User: The target is 50S ribosomal protein L22 from candidate phyla bacteria: MESFAYQKYLRISSKKLVRLVSPLRGTSVEEALAAMQQLPSPHTNLVAKAIKSAYANLKVKKEEDISEKDAIIKSVIVEQSFRLKRLNPRARGRRDIIHRRFSHLKCVVTDEVSSNR

The starting binder is a nanobody: QVQLVESGGGSVQAGGSLRLSCAASGNIDDFLVMGWFRQAPGKEREGVAALKVLLGLTYYADSVKGRFTVSLDNAKNTVYLQMNSLKPEDTALYYCAADREVKEYNLLLPEAYDYWGQGTQVTVSA

Co-folded model of the target and the binder:
Amino acid sequence: MESFAYQKYLRISSKKLVRLVSPLRGTSVEEALAAMQQLPSPHTNLVAKAIKSAYANLKVKKEEDISEKDAIIKSVIVEQSFRLKRLNPRARGRRDIIHRRFSHLKCVVTDEVSSNR
Amino acid sequence: QVQLVESGGGSVQAGGSLRLSCAASGNIDDFLVMGWFRQAPGKEREGVAALKVLLGLTYYADSVKGRFTVSLDNAKNTVYLQMNSLKPEDTALYYCAADREVKEYNLLLPEAYDYWGQGTQVTVSA
């Protein structure tokens, strides 16, 4: 059984986010949360939130309490997005359009895959 | 273009120790995963140890657990394999491997890695 959660509109390039999260694939939720706590990245809290949300959703879907050691991160999908930011009311009669780089994170957790080893 | 160079191989008696080194050209932080493999004559290449570079998580084959330790020295751009309590069965050509992506759940599989060194020979006599 698997479940997932999103974190959207993270202020980080998709390239940087992929490097932070792709190593989480195949780790238990327990290991992943411990690793996020040790890393100095400013985005680790948002990554941890996605992991915790996906794990909580798995527990709800199974209707039973699953240990963090038994929940495995199946995939972490990073999507690059541009969001047109709506700015202050137009003083000159038009809107300014700002291209900002955001990333979306989808974390999938499962109890059907063994952790590496 | 990235190159991996192994060193530290040699001959040792059973019960002895060796430390293998894997130096990367370029910045070792560009890799997400690194692994050590070995191949004895007439056998397939098998995974020995692996490291998720940024997370610091390590993985070992059952046959070497408790005897081998992988570690990283970022300042020297080098990954080490400390091999203790060596057995004749550990005799093989040892390879360093690395990848910029995490392609496989099991990091002890050769398919997890695109970059390979040329190998360093370890010989353990009875």

Where do they meet?

Model: Every structure here, like every gain, loss or unchanged result, is a computed estimate rather than a measurement. The nanobody's three binding loops, the CDRs, meet the target's helical Arg19, Pro23, Leu24 and Ala35, loop residues Arg25 and Thr27, strand residue Lys74, and a tail carrying Val113, Asn116 and Arg117. Numbering is sequential, not by an antibody scheme. Each candidate carries replacements in the parent sequence, the best binder so far.

User: What do Leu55Lys and Tyr59Gln do?

Model: In CDR2, Leu55 rests against target Pro23, Leu24 and Ala35, and Tyr59 against target Asn116 and Arg117. The candidate comes out far behind in the prediction. No reliable pose emerges; putting a charge on that nonpolar patch may contribute.

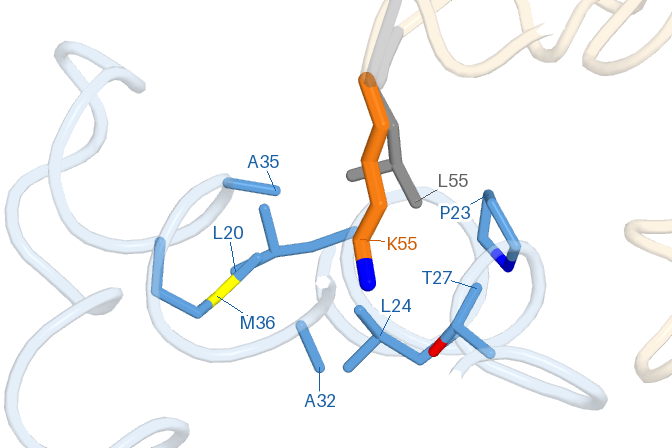
Leu55Lys is overlaid on the parent pose near target Pro23, Leu24 and Ala35, with the old side chain gray, the new orange and target residues blue. In every panel, a dashed line is a polar contact in that particular model; a bond that most other predictions lack is treated as absent in the text.

User: And Asp29Lys, Leu32Val and Tyr105Arg?

Model: In CDR1, Asp29's backbone hydrogen-bonds to target Arg19, and Leu32 touches target Pro23. CDR3's Tyr105 meets target Arg25, Lys74 and Val113, hydrogen-bonding to Lys74's backbone. The modelled interface deteriorates. The binder's placement is uncertain, perhaps because both new positive charges face basic target residues.

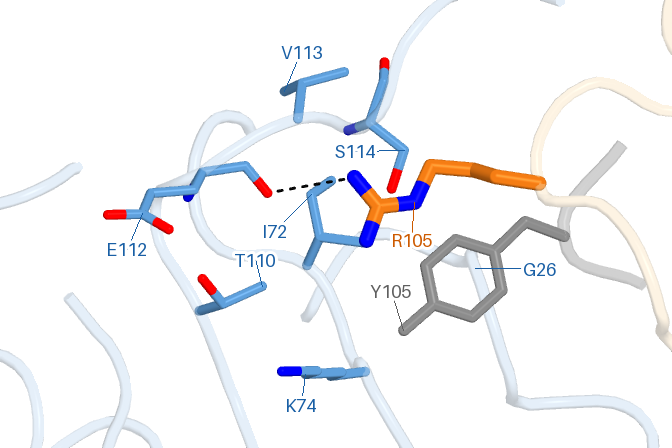
Tyr105Arg appears with target Ile72, Lys74 and Val113.

User: What about Leu55Pro with Lys103Arg?

Model: Leu55 covers the target's nonpolar patch, while the backbone of CDR3's Lys103 hydrogen-bonds to target Arg25. The prediction puts this pair far behind, without a dependable pose. Proline restricts the backbone and could distort CDR2.

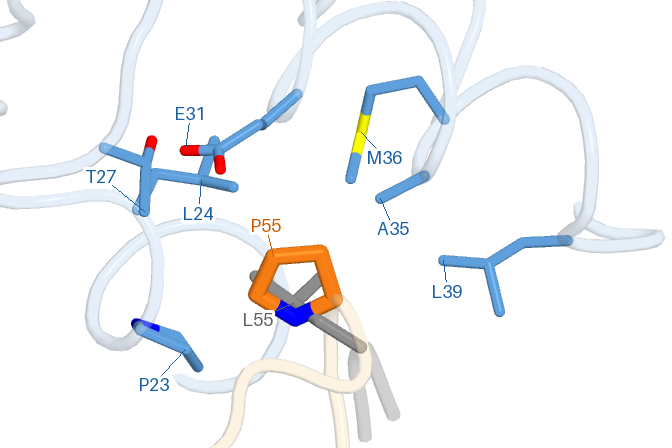
Leu55Pro is shown beside target Pro23, Leu24 and Ala35.

User: How do Leu32Phe, Leu55Met and Tyr105Gln fare?

Model: Both leucines touch target Pro23, and Tyr105 lies against target Arg25, Lys74 and Val113. The modelled interface deteriorates sharply. New contacts cannot be trusted, but losing the ring at 105 or altering the fit around Pro23 could be responsible.

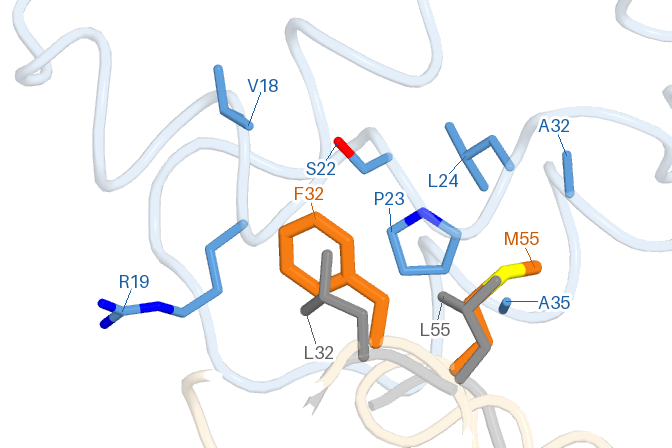
Leu55Met and Leu32Phe appear with target Ser22, Pro23 and Leu24.

User: What follows from Lys52Gln, Thr58Ile and Tyr105Asn?

Model: CDR2's Lys52 hydrogen-bonds to the target backbone at Pro23 and Arg25 and touches Thr27. Thr58 has no lasting contact, and Tyr105 lies by target Lys74. The candidate falls far behind in the prediction, with no settled placement. The shorter side chains at 52 and 105 may not reach their former partners.

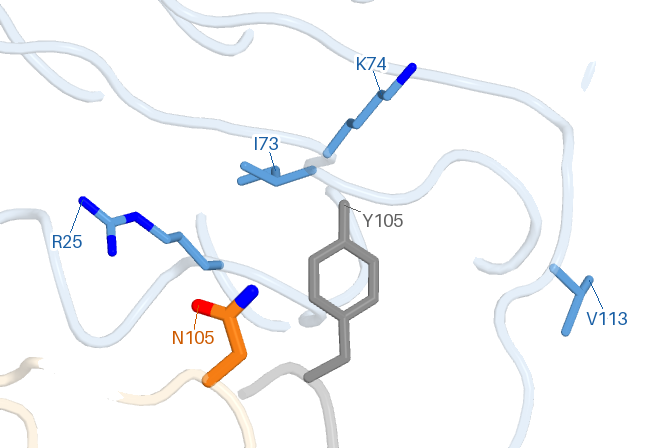
Tyr105Asn is drawn with target Arg25, Lys74 and Val113.

User: And Leu54Arg, Val102Ile and Tyr105Phe?

Model: CDR2's Leu54 only grazes target Arg19 and Leu39, CDR3's Val102 touches target Pro23, and Tyr105 bonds to the target backbone at Lys74. The modelled interface improves greatly, and this candidate becomes the parent sequence.

Arg54 lies along target Arg19 and Pro23 and hydrogen-bonds to Arg19's backbone, despite the neighboring like charges. Ile102 keeps target Pro23 and adds packing and a backbone hydrogen bond with Arg25. Phe105 gives up the Lys74 bond but touches target Arg25, Gly26, Ile72, Lys74 and Val113, while its backbone bonds to Asn116. Binder Asp29 trades its hydrogen bond to target Arg19 for a salt bridge. Broader packing probably helps, though no replacement can be credited alone.

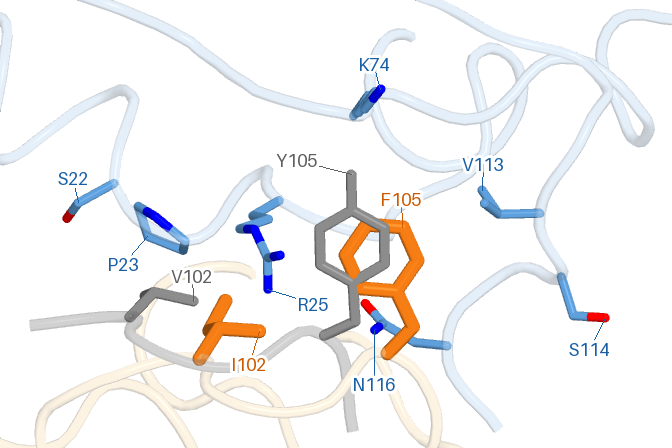
Tyr105Phe and Val102Ile appear with target Pro23, Arg25, Lys74 and Val113.

User: What do Leu55Tyr, Ile102Leu and Leu107Ile do?

Model: Leu55 touches target Pro23 and Leu24, Ile102 meets target Pro23 and Arg25, and CDR3's Leu107 rests on target Asn116. This set comes out far behind in the prediction. Tyr55 additionally reaches target Ala35, Met36 and Leu39 and bonds to Leu20's backbone. However, Leu102 lacks the bond to target Arg25, Ile107 has no steady contact, and binder Asp29 loses its salt bridge. Extra contacts at one position apparently fail to offset losses elsewhere.

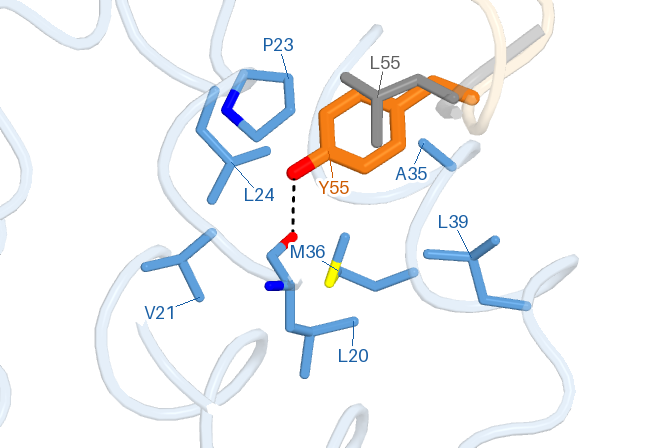
Leu55Tyr is shown among target Leu20, Pro23, Met36 and Leu39.

User: What about Phe105Asp, Asn106Trp and Leu107His?

Model: Phe105 covers the target surface around Ile72 and Val113, Asn106 brushes target Arg117, and Leu107 touches target Asn116. The modelled interface deteriorates severely, leaving no credible pose. A small, charged aspartate is probably a poor substitute for the ring.

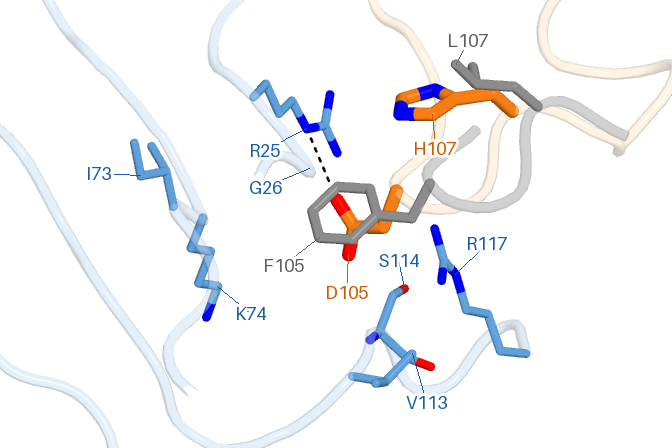
Phe105Asp and Leu107His appear with target Arg25, Lys74, Val113 and Arg117.

User: How do Lys52Arg and Arg100Tyr fare?

Model: Lys52 hydrogen-bonds to target Thr27 and Asn116 and to the backbone of Pro23 and Arg25. CDR3's Arg100 has no steady target contact. The candidate comes out ahead in the prediction, and both replacements enter the parent sequence.

Arg52 keeps the backbone bonds and leans on target Thr27, while Tyr100 also lacks a steady partner. Binder Asp30 gains a salt bridge to target Arg19, and Tyr59 a hydrogen bond to target Glu31, though some contacts with the target's tail disappear. Arginine's broad hydrogen-bonding group may suit those backbone carbonyls, but an indirect effect of Tyr100 is also possible.

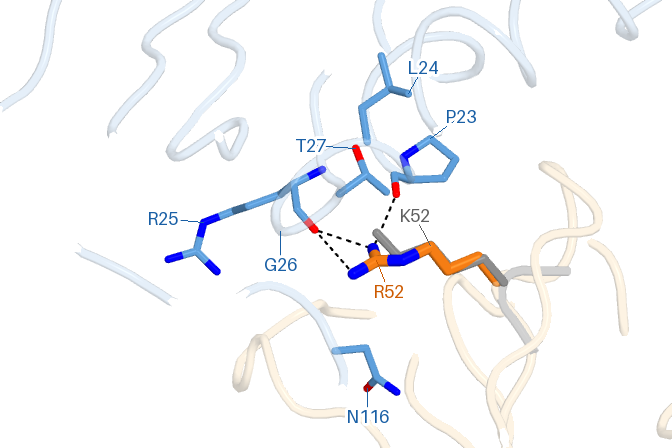
Lys52Arg is drawn with target Pro23, Arg25 and Thr27.

User: And Asp30Glu, Arg52Leu and Leu55Ile?

Model: Asp30 pairs with target Arg19, Arg52 bonds to the target backbone, and Leu55 covers target Pro23, Leu24 and Ala35. The modelled interface deteriorates greatly, and the pose is unresolved. Leucine's side chain cannot donate hydrogen bonds, a likely cost at 52.

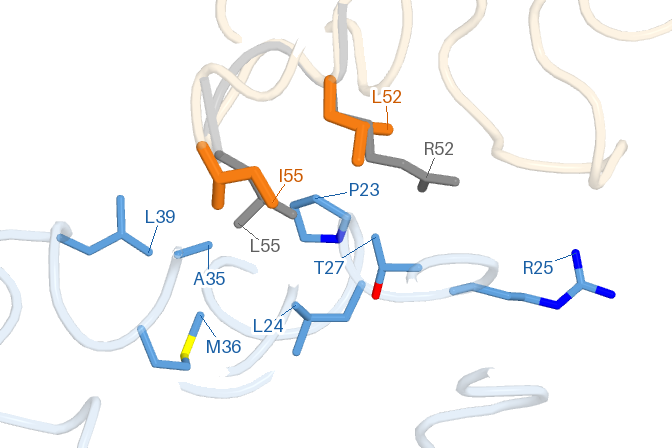
Leu55Ile and Arg52Leu are overlaid on the parent pose near target Pro23, Arg25 and Ala35.

User: What follows from Asp29Ser, Leu32Pro and Tyr59Trp?

Model: Asp29 forms a salt bridge with target Arg19, Leu32 touches target Ser22 and Pro23, and Tyr59 meets target Glu31 and Asn116. The prediction leaves this candidate far behind, with no convincing placement. Losing the charge and the tyrosine hydroxyl may matter, as may proline's constraint on CDR1.

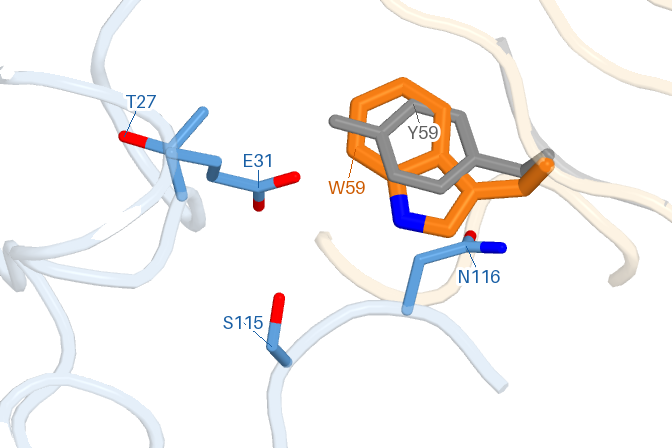
Tyr59Trp is overlaid on the parent pose beside target Glu31 and Asn116.

User: What do Phe105Tyr and Leu107Tyr do?

Model: Phe105 sits against target Arg25, Gly26, Ile72, Lys74 and Val113, while Leu107 touches target Asn116 and bonds to it through its own backbone. The modelled interface deteriorates sharply. The binder shifts: Tyr105 touches target Ile72 and bonds to Gly26's backbone, and Tyr107 bonds to target Glu31. Binder Asp30 loses its salt bridge, and Arg52 its bond to target Arg25. The new polar contacts may favor a poorer arrangement, although the starting design accommodates Tyr105.

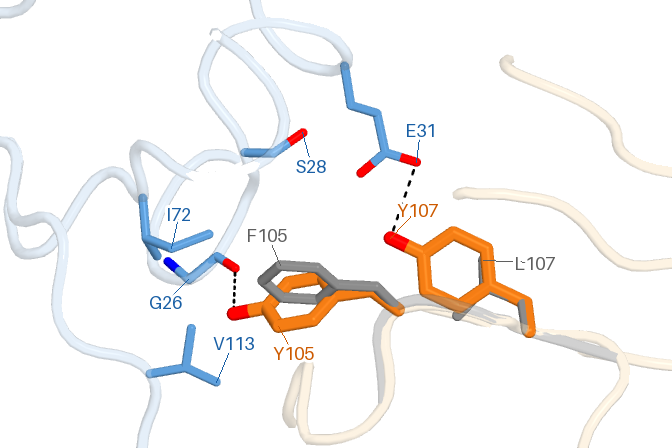
Phe105Tyr and Leu107Tyr appear near target Gly26, Glu31 and Ile72, with the parent binder laid onto the new pose.

User: What about Leu57Glu, Phe105Leu and Leu107Asp?

Model: CDR2's Leu57 touches target Glu31 and Ala35, Phe105 the surface around target Ile72, and Leu107 target Asn116. These come out far behind in the prediction, with no trustworthy pose. Glu57 might repel target Glu31, and both CDR3 replacements reduce the nonpolar surface available for packing.

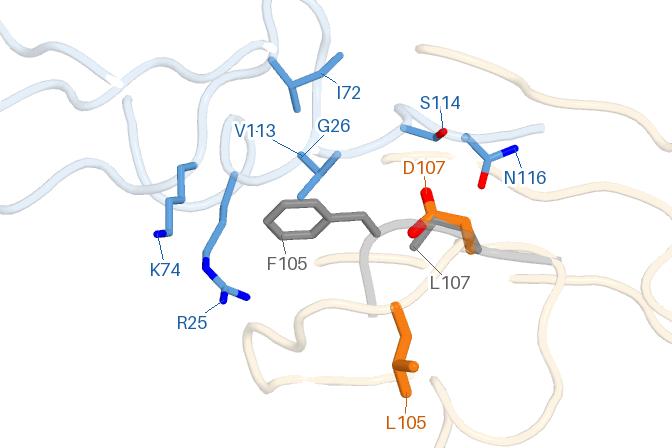
Phe105Leu and Leu107Asp are overlaid on the parent pose near target Ile72, Val113 and Asn116.

User: How do Arg52Lys, Arg54Asn and Tyr59Phe fare?

Model: Arg52 bonds to the target backbone at Pro23 and Arg25, Arg54 does so at Arg19, and Tyr59 bonds to target Glu31. The modelled interface deteriorates heavily, and the placement is uncertain. Earlier parent sequences accommodate Lys52, so the shorter reach at 54 or the missing hydroxyl at 59 probably contributes.

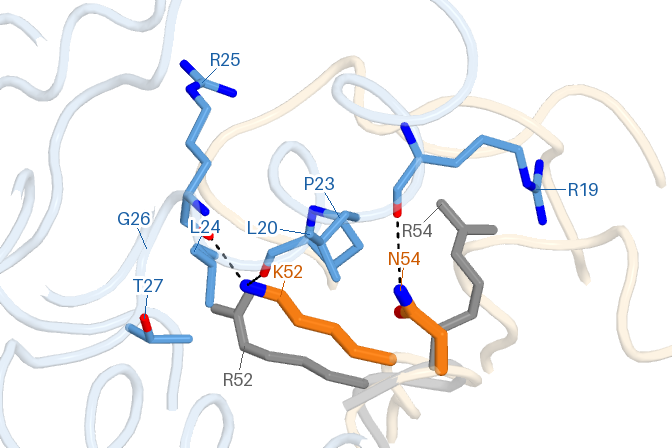
Arg52Lys and Arg54Asn appear with target Arg19, Pro23 and Arg25.

User: And Asp29His, Arg52Ser and Tyr59Glu?

Model: Asp29 pairs with target Arg19, Arg52 reaches the target backbone, and Tyr59 meets target Glu31. The candidate lands far behind in the prediction. Without a reliable pose, plausible causes include a lost salt bridge, serine's short reach and repulsion from Glu31.

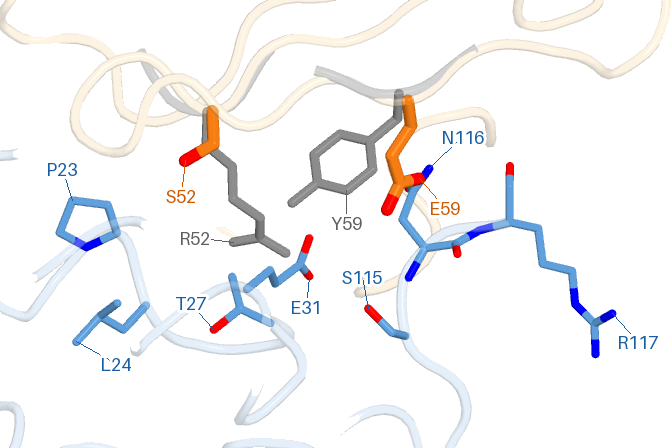
Arg52Ser and Tyr59Glu are overlaid on the parent pose beside target Pro23, Thr27 and Glu31.

User: Which design is best overall?

Model: The one carrying Lys52Arg, Leu54Arg, Arg100Tyr, Val102Ile and Tyr105Phe comes out far ahead of the start in the prediction, with a confidently modelled interface.

Its sequence is: QVQLVESGGGSVQAGGSLRLSCAASGNIDDFLVMGWFRQAPGKEREGVAALRVRLGLTYYADSVKGRFTVSLDNAKNTVYLQMNSLKPEDTALYYCAADYEIKEFNLLLPEAYDYWGQGTQVTVSA

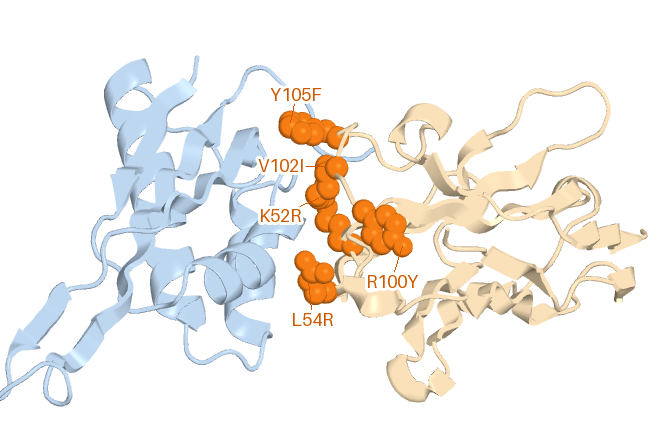
The final complex shows the target in pale blue and the binder in pale orange, with side chains that differ from the start as orange spheres.

User: What does this target want from a binder?

Model: The predictions favor nonpolar side chains around target Pro23, supplied by binder Leu32, Leu55 and Ile102, and a phenylalanine at 105 against target Ile72, Lys74 and Val113. Binder Leu57 and Leu107 extend that packing. They also favor arginines at 52 and 54 to reach the target backbone, aspartates at 29 and 30 facing target Arg19, and tyrosine at 59 to bond with target Glu31.

They disfavor candidates that put charges at 55, 57, 105 or 107, introduce proline at 32 or 55, remove the ring at 105, or shorten 52 and 54. Every candidate replacing Leu55 falls far behind, even with a similar side chain. Because replacements always come in groups, each single-position preference remains an inference.